Fitting a nanobody to a desulfoferrodoxin family protein

This site on a desulfoferrodoxin family protein from Eubacteriales posed a mixed chemical problem. Built mostly from loops, it combined greasy valine, proline and isoleucine side chains with polar and charged groups that needed partners if they were taken out of water. All structures and effects described here came from calculation, with none measured at the bench.

Target sequence: MLHTQFYVCPVCGNVIYAAGEGAFNCCGISLPPLQPEEPDEAHFMHLELVDGERYVRIAHPMTKSHYISFFACVTSDRVILTKLYPEQNPEVCLPMRGHGWIYAYCNQHGLFRVHV

Starting nanobody: QVQLQESGGGLVQAGESLRLSCAASGGTSKLQVMGWFRQAPGKEREFVASIIIVVDLPYAMDFVKGRFTISRDNSKNTLYLQMNSLKPEDTAVYYCAAGRRYLISDDEENFAYWGQGTQVTVSS

This is the structural model for those sequences.
């Protein structure tokens, strides 16, 4: 698997990912990497295979103050990130083949991941 | 549940300093922001300063820049407000506040947890 780290700027909301360690700045701030955790009940990822893609859904608010801000998948050779916005459905189809990690970021509760 | 307890308020003369403290307890591991608001008699509560915890990034209103400094002691889960060169117009109840949204903000809506406040009175 690619060693992928994610970063979020608390000023502008920008999302950065990198395929390794590094120092990254946004809006004049040195950003620490997000630390992924196993999902709790509120962030449980419902997964299905749909036509060879992975459909991901979380039963989660999508309000302006509390929402899933992005999904991503990481395989041996790919990182695919889908940015979400308030009032969208908390779901994505990821063109992910094979094994890897699926990530979800909640703007209030942090980064979660599951292995597939 | 997150609980916030302010201390350090009191009566001081103009030009003097005070240091306010806010001890946070209960489910604090998911807090993203802590800050200070104040409310003078007959006025709306207003933002003073905040800090984004994981990046230790302070943000303060212009009217207090250079006089007030927000800081945090991670080992004690304690937020501080150092208030220097105090003026009579700084007289207010000062509230500690905290929230889970990872965002720099001066908006009360982004702070879900509040202390009961501590009185600061600056006499001329």
């Amino acid at each position: 698997m690619l060693h992928t780290q994610f970063y979020v700027c608390p000023v502008c909301g920008n999302v950065i990912y990198a395929a390794g360690e590094g120092a990254f700045n946004c809006c004049g701030i040195s950003l620490p990497p997000l630390q992924p955790e196993e999902p709790d009940e509120a962030h449980f990822m419902h997964l299905e295979l749909v036509d060879g893609e992975r459909y991901v859904r979380i039963a989660h608010p999508m309000t302006k103050s509390h929402y899933i801000s992005f999904f991503a998948c990481v395989t041996s050779d790919r990182v695919i990130l889908t940015k979400l916005y308030p009032e969208q459905n908390p779901e994505v189809c990821l063109p992910m083949r094979g094994h890897g990690w699926i990530y979800a970021y909640c703007n209030q509760h942090g980064l979660f991941r599951v292995h597939v | 549940q997150v609980q916030l307890q302010e201390s350090g308020g009191g009566l001081v003369q103009a030009g003097e300093s005070l240091r306010l403290s806010c001890a946070a307890s209960g489910g604090t591991s998911k807090l993203q922001v802590m800050g200070w608001f104040r409310q003078a008699p007959g006025k709306e509560r207003e933002f003073v300063a905040s800090i984004i915890i994981v990046v230790d990034l302070p943000y303060a209103m212009d009217f207090v820049k250079g006089r007030f400094t927000i800081s945090r002691d991670n080992s004690k889960n304690t937020l501080y407000l150092q208030m220097n060169s105090l003026k009579p117009e700084d007289t207010a109840v000062y509230y500690c506040a905290a929230g889970r949204r990872y965002l720099i903000s001066d908006d009360e809506e982004n702070f879900a947890y509040w202390g009961q406040g501590t009185q600061v009175t600056v006499s001329s």

Residues were numbered sequentially along each chain, without an antibody scheme. Initially, the nanobody's CDR2 loop covered the target's Pro10, Ile29 and Pro32, CDR3 made backbone hydrogen bonds to Pro10 and Asn107, and CDR1 formed a salt bridge with Glu37. Each mutant was built on the reference, the best design so far, and compared with it. Substituted residues always belonged to the binder.

1. Arginine in place of Tyr102, with isoleucine in place of Leu103, was predicted to diminish binding sharply. In CDR3, Tyr102 had rested on the target's Val8 and Pro10 and hydrogen-bonded to the backbone of Val8. The mutant had no reliable pose. A charge on that nonpolar patch was a plausible cause, though the substitutions were not separated.

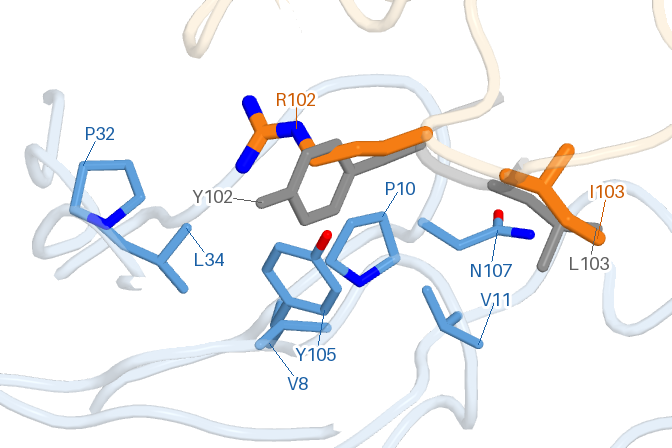
Arginine at 102 and isoleucine at 103, laid onto the earlier pose near the target's Val8, Pro10 and Asn107, with old side chains gray, new ones orange and target residues blue. Here and below, any dashes link polar atoms that lie close in one sampled model; the description keeps to bonds found in a majority of the models.

2. Asparagine in place of Leu103 lowered predicted affinity. The leucine had only grazed the target's Pro10 and Val11, yet the model could not place this mutant with confidence. Such light contacts did not explain the loss.

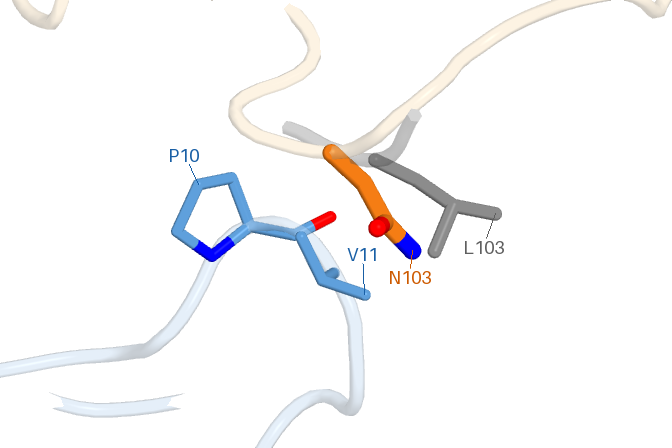
Asparagine in place of Leu103, beside the target's Pro10 and Val11.

3. Alanine in place of Arg101 was predicted to boost binding, and this mutant became the reference. The arginine had hydrogen-bonded to the backbone of the target's Lys64 and leaned on Ser65. Alanine met the target's Gln108 instead, while binder Glu109 gained a hydrogen bond to Ser65. Removing a long cation near a lysine may have helped.

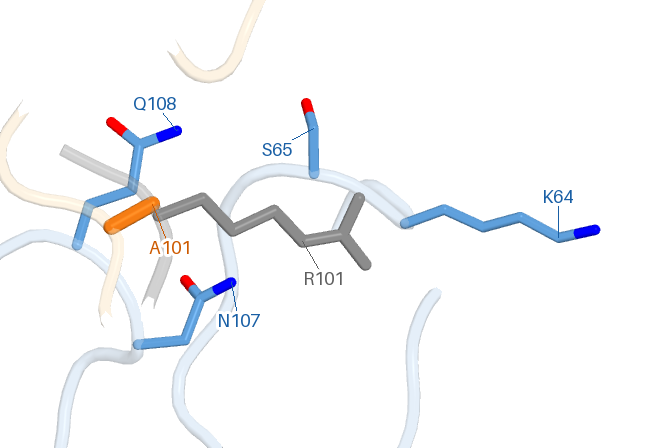
Alanine in place of Arg101, with the target's Lys64, Ser65 and Gln108.

4. With tyrosine in place of Ile104, the nanobody was expected to be a weaker binder. The backbone hydrogen bond to the target's Pro10 survived and the ring reached Val11, but binder Glu109 lost its bond to Ser65. The extra bulk perhaps shifted CDR3.

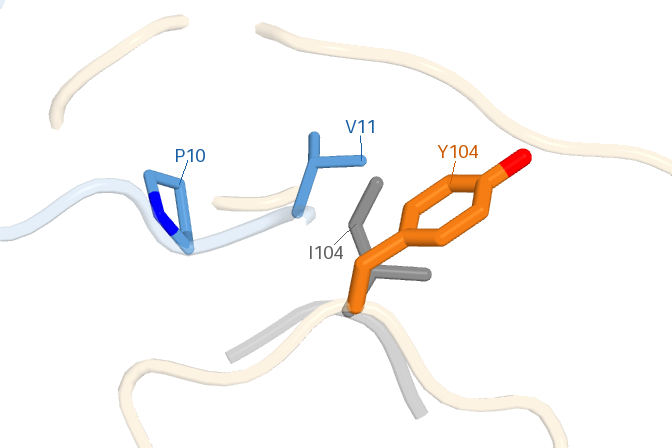
Tyrosine in place of Ile104, near the target's Pro10 and Val11.

5. Valine in place of Ile104 gave higher predicted affinity and was carried forward. It kept the backbone bond to the target's Pro10 and settled against Val11, which isoleucine had not steadily done in the reference. A compact, branched side chain apparently fitted without disturbing the loop.

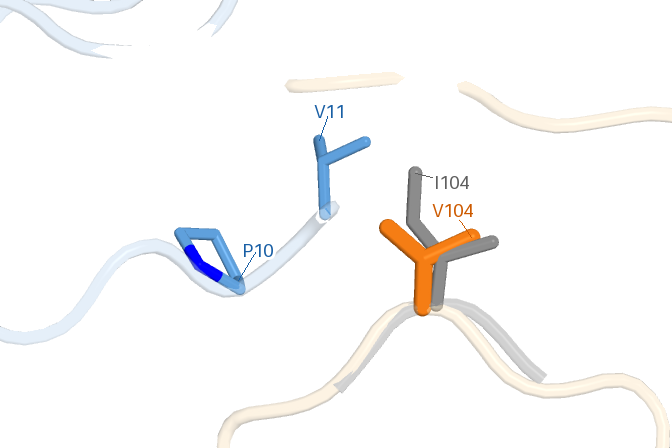
Valine in place of Ile104, near the target's Pro10 and Val11.

6. Phenylalanine in place of Leu57, with serine in place of Asn110, was predicted to bind better and became the reference. In CDR2, leucine had covered the target's Ile29, whereas the broader ring spanned Val11 too. Serine gave up a hydrogen bond to the target's Gln108, which binder Arg100 now contacted, and binder Lys30 lost its salt bridge. The added nonpolar contact was a likely but unisolated benefit.

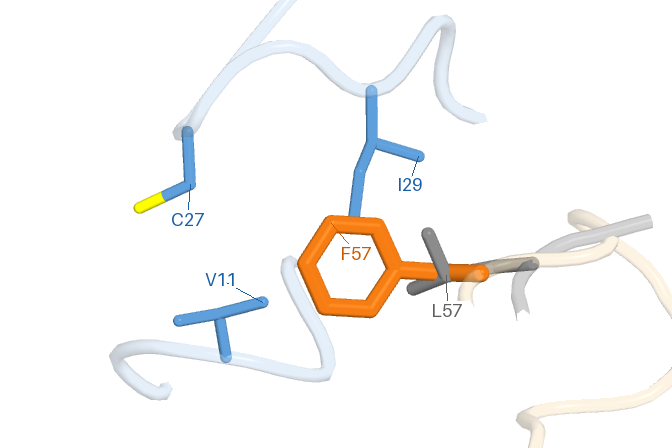
Phenylalanine in place of Leu57, with the target's Val11, Cys27 and Ile29.

7. Glycine in place of Val104 made binding far less likely, by the model, and left no dependable pose. Glycine offered no side chain to the target's Val11, and its flexibility may have loosened the backbone that bonded to Pro10.

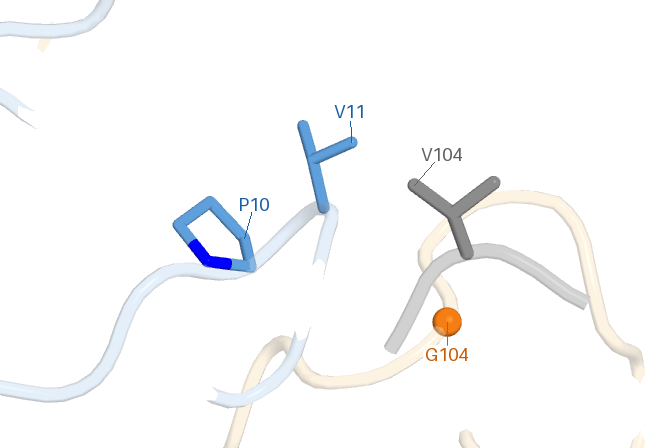
Glycine in place of Val104, beside the target's Pro10 and Val11.

8. Glutamate in place of Gln32 was predicted to bind worse. Neither side chain held a steady target contact from this CDR1 position, and binder Val104 even gained contact with the target's Pro10. The contacts left the decline unexplained.

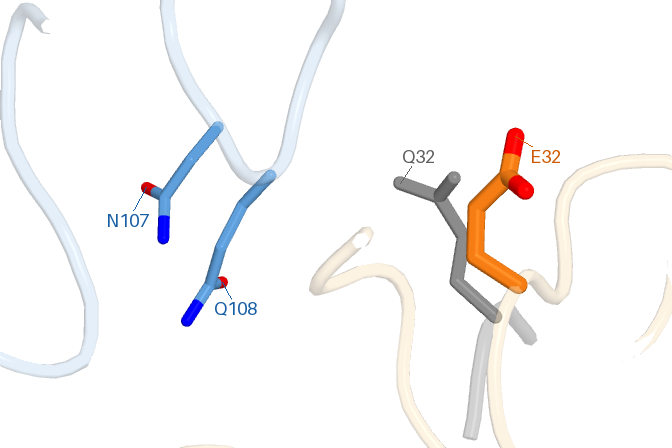
Glutamate in place of Gln32, with the target's Asn107 and Gln108.

9. Threonine in place of Val54, asparagine in place of Val55, leucine in place of Tyr102 and glycine in place of Ser110 together gave much lower predicted affinity. No convincing pose emerged. The valines had covered the target's Ile29 and Pro32, and the tyrosine Val8 and Pro10, so weakened nonpolar packing was a reasonable guess.

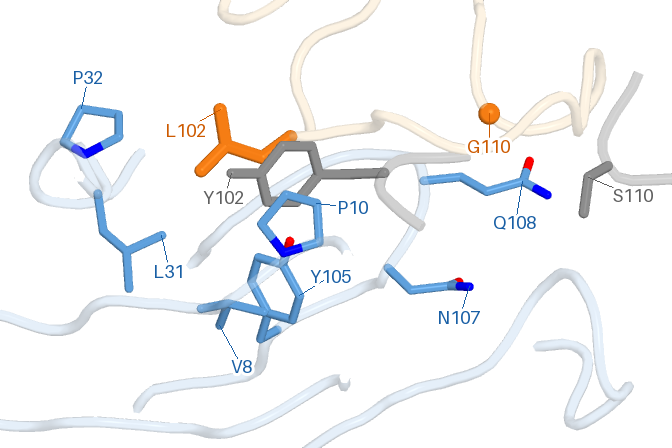
Leucine at 102 and glycine at 110, with the target's Val8, Pro10, Asn107 and Gln108.

10. A mutant with isoleucine in place of Phe57, lysine in place of Arg100, arginine in place of Val104 and serine in place of Asp107 was expected to be a far weaker binder. Its placement was uncertain. Both Phe57 and Val104 had covered the target's Val11, an unwelcoming spot for a charge, but no single substitution could be blamed.

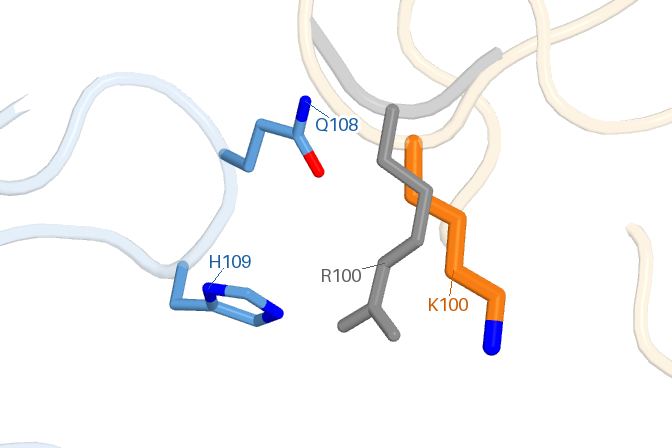
Lysine in place of Arg100, laid onto the earlier pose near the target's Gln108 and His109.

11. Phenylalanine in place of Arg100 was predicted to strengthen binding and was kept. Like arginine, it lay against the target's Gln108. Binder Gln32 gained a hydrogen bond to that residue's backbone, and binder Lys30 recovered its salt bridge with Glu37. A rigid, neutral ring may have let CDR1 sit more favorably.

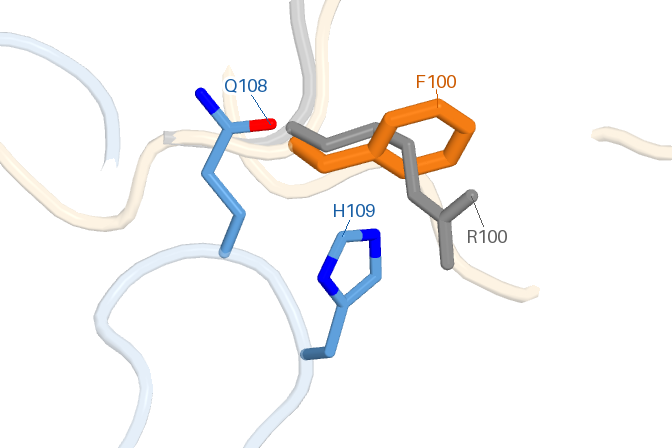
Phenylalanine in place of Arg100, with the target's Gln108 and His109.

12. Glutamate in place of Asp56, asparagine in place of Leu103, threonine in place of Ser105 and phenylalanine in place of Ser110 raised predicted affinity, giving a new reference. Asn103 hydrogen-bonded to the target's Asn107, and Phe110 lay across Lys64 and Ser65, where serine had made little contact. Positions 56 and 105 still made no steady contact. Binder Asp107 gained a salt bridge to Lys64, while Tyr102 lost its bond to the target's Val8. Asn103 alone had fared worse earlier, so its value probably depended on context.

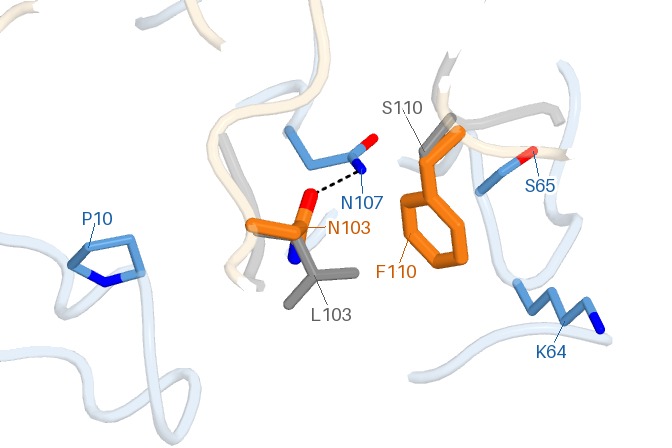
Asparagine at 103 and phenylalanine at 110, with the target's Lys64, Ser65 and Asn107.

13. Methionine in place of Ile52 was predicted to diminish binding greatly. It still met the target's Pro10, but binder Val54 left Pro32 and binder Asn103 lost its bond to Asn107. Isoleucine's branched shape may have braced CDR2 better than a flexible chain.

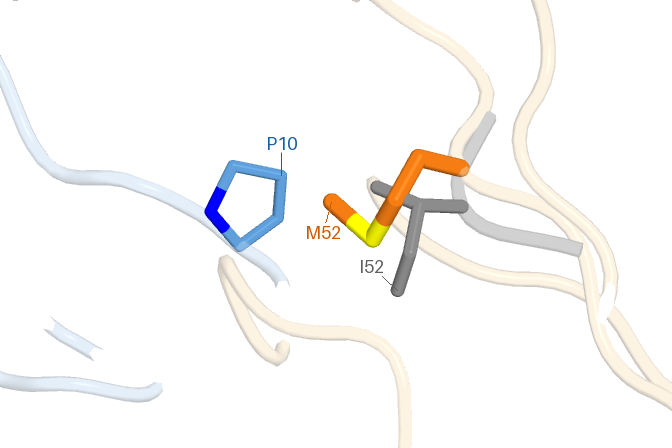
Methionine in place of Ile52, against the target's Pro10.

14. Glutamate in place of Asp107 was expected to make a weaker binder. The salt bridge to the target's Lys64 held, and binder Tyr59 reached Val11 and Ile29. However, binder Phe57 left Val11, Val54 left Pro32, and Gln32 lost its bond to Gln108. The longer acid seemed to preserve the charge pair while shifting the pose.

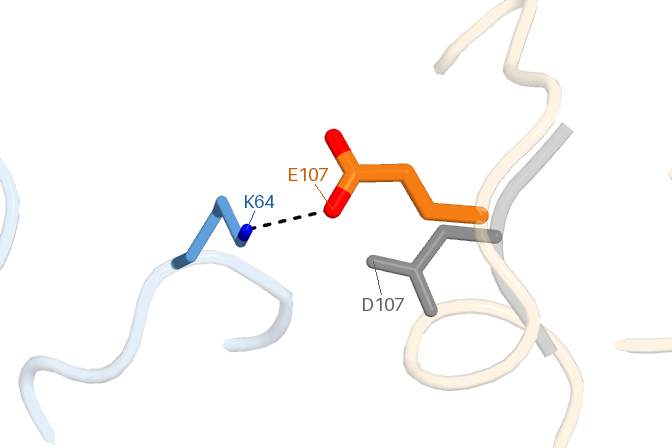
Glutamate in place of Asp107, with the target's Lys64.

15. Arginine in place of Phe100, leucine in place of Asn103, aspartate in place of Glu109 and asparagine in place of Phe110 were together predicted to bind much worse. Arg100 and Asn110 found hydrogen bonds to the target's His109 and Gln108, respectively, but Leu103 could not bond to Asn107. Binder positions 107, 109 and 110 all released the target's Lys64, probably a costly loss.

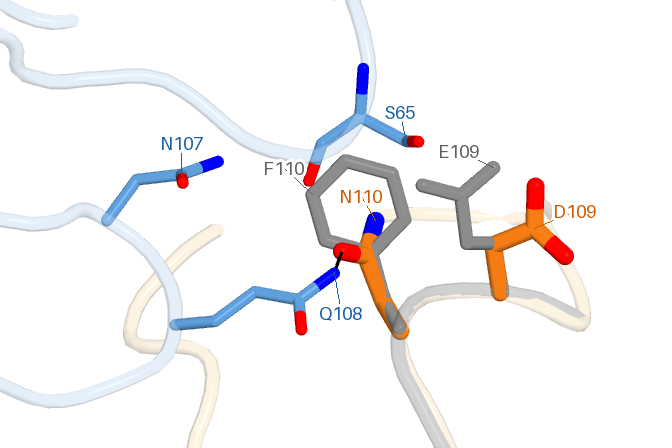
Aspartate at 109 and asparagine at 110 near the target's Ser65 and Gln108, with the old binder laid onto the new pose.

16. Leucine in place of Phe57, arginine in place of Phe100, leucine in place of Asn103 and isoleucine in place of Val104 made binding much less likely, by the model. These starting residues gave up the packing against the target's Val11 and the side-chain bond to Asn107. A hydrogen bond from Arg100 to the target's His109 did not compensate.

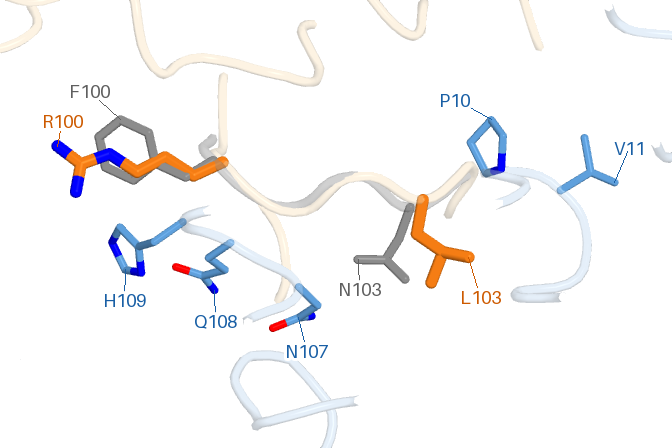
Arginine at 100 and leucine at 103, with the target's Pro10, Asn107, Gln108 and His109.

17. With tyrosine in place of Phe57 and phenylalanine in place of Val104, predicted affinity fell steeply. Tyr57 still covered the target's Val11 and Ile29, but Phe104 retained only the backbone bond to Pro10. Binder Lys30 and Val54 lost their partners too. This echoed the earlier trouble with a ring at 104, although the hydroxyl at 57 could have contributed.

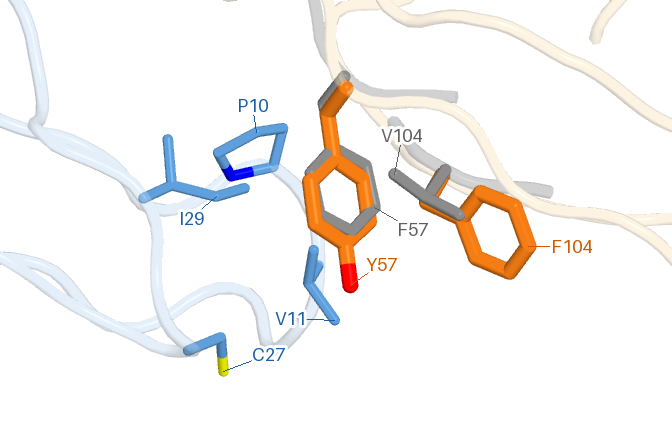
Tyrosine at 57 and phenylalanine at 104, with the target's Pro10, Val11 and Ile29.

18. Phenylalanine in place of Tyr102 was predicted to bind worse. Its contacts with the target's Val8, Pro10 and Asn107 persisted, while binder Lys30 lost Glu37 and Val54 lost Pro32. The hydroxyl had no steady hydrogen bond in the reference, so why its removal mattered was unclear.

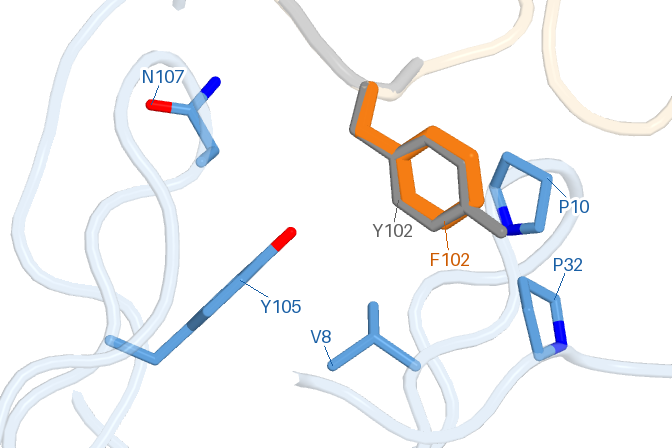
Phenylalanine in place of Tyr102, with the target's Val8, Pro10 and Asn107.

19. Threonine in place of Ala101, with tyrosine in place of Phe110, was expected to be a much weaker binder. Thr101 added hydrogen bonds to the target's Ser65 backbone and Gln108, and Tyr110 kept the ring's packing while bonding to the Lys64 backbone. The contacts gave no explanation, though burying hydroxyls might have cost more than the bonds repaid.

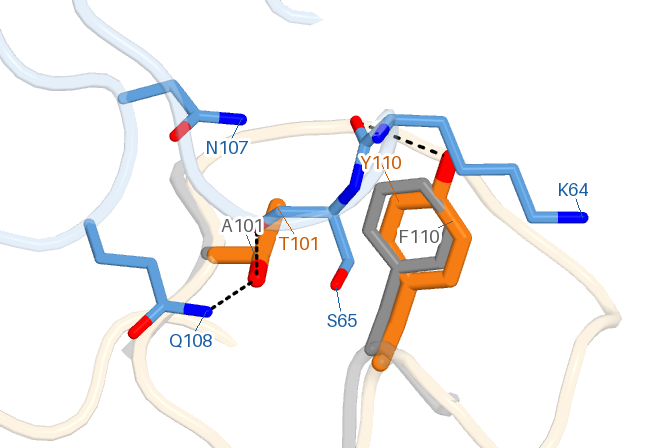
Threonine at 101 and tyrosine at 110, with the target's Lys64, Ser65 and Gln108.

The best design overall was mutant 12, which had a confidently modelled interface and was predicted to bind far better than the starting nanobody.

Final sequence: QVQLQESGGGLVQAGESLRLSCAASGGTSKLQVMGWFRQAPGKEREFVASIIIVVEFPYAMDFVKGRFTISRDNSKNTLYLQMNSLKPEDTAVYYCAAGFAYNVTDDEEFFAYWGQGTQVTVSS

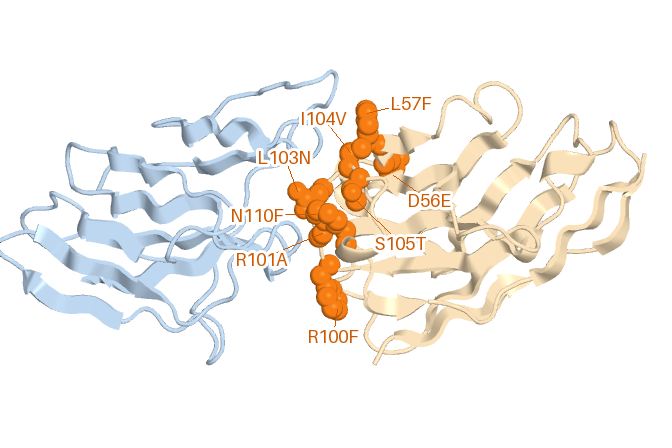
The final complex, with the target pale blue, the binder pale orange and side chains that differed from the start as orange spheres.

The predictions favored close nonpolar cover of the target's Val8, Pro10, Val11, Ile29 and Pro32. On the binder, that meant branched Ile52, Val54 and Val55, aromatic Phe57 and Tyr102, and a compact valine at 104, with backbone hydrogen bonds from positions 102 and 104. Near the target's Gln108, they favored phenylalanine at 100 and alanine at 101 over arginines. The target's Lys64 and Ser65 were best served by binder Asp107, Glu109 and Phe110, while Lys30, Gln32 and Asn103 supplied further polar contacts, although support for positions 103, 109 and 110 came only from combined substitutions.

The model disfavored glycine or rings at 104, methionine at 52, glutamate at 32 or 107, removal of the Tyr102 hydroxyl, and combinations that put polar or charged groups on the nonpolar patch. Extra hydrogen bonds alone did not ensure higher predicted affinity, so the safer choice was a side chain that fitted its own spot and preserved the contacts of the neighboring loops.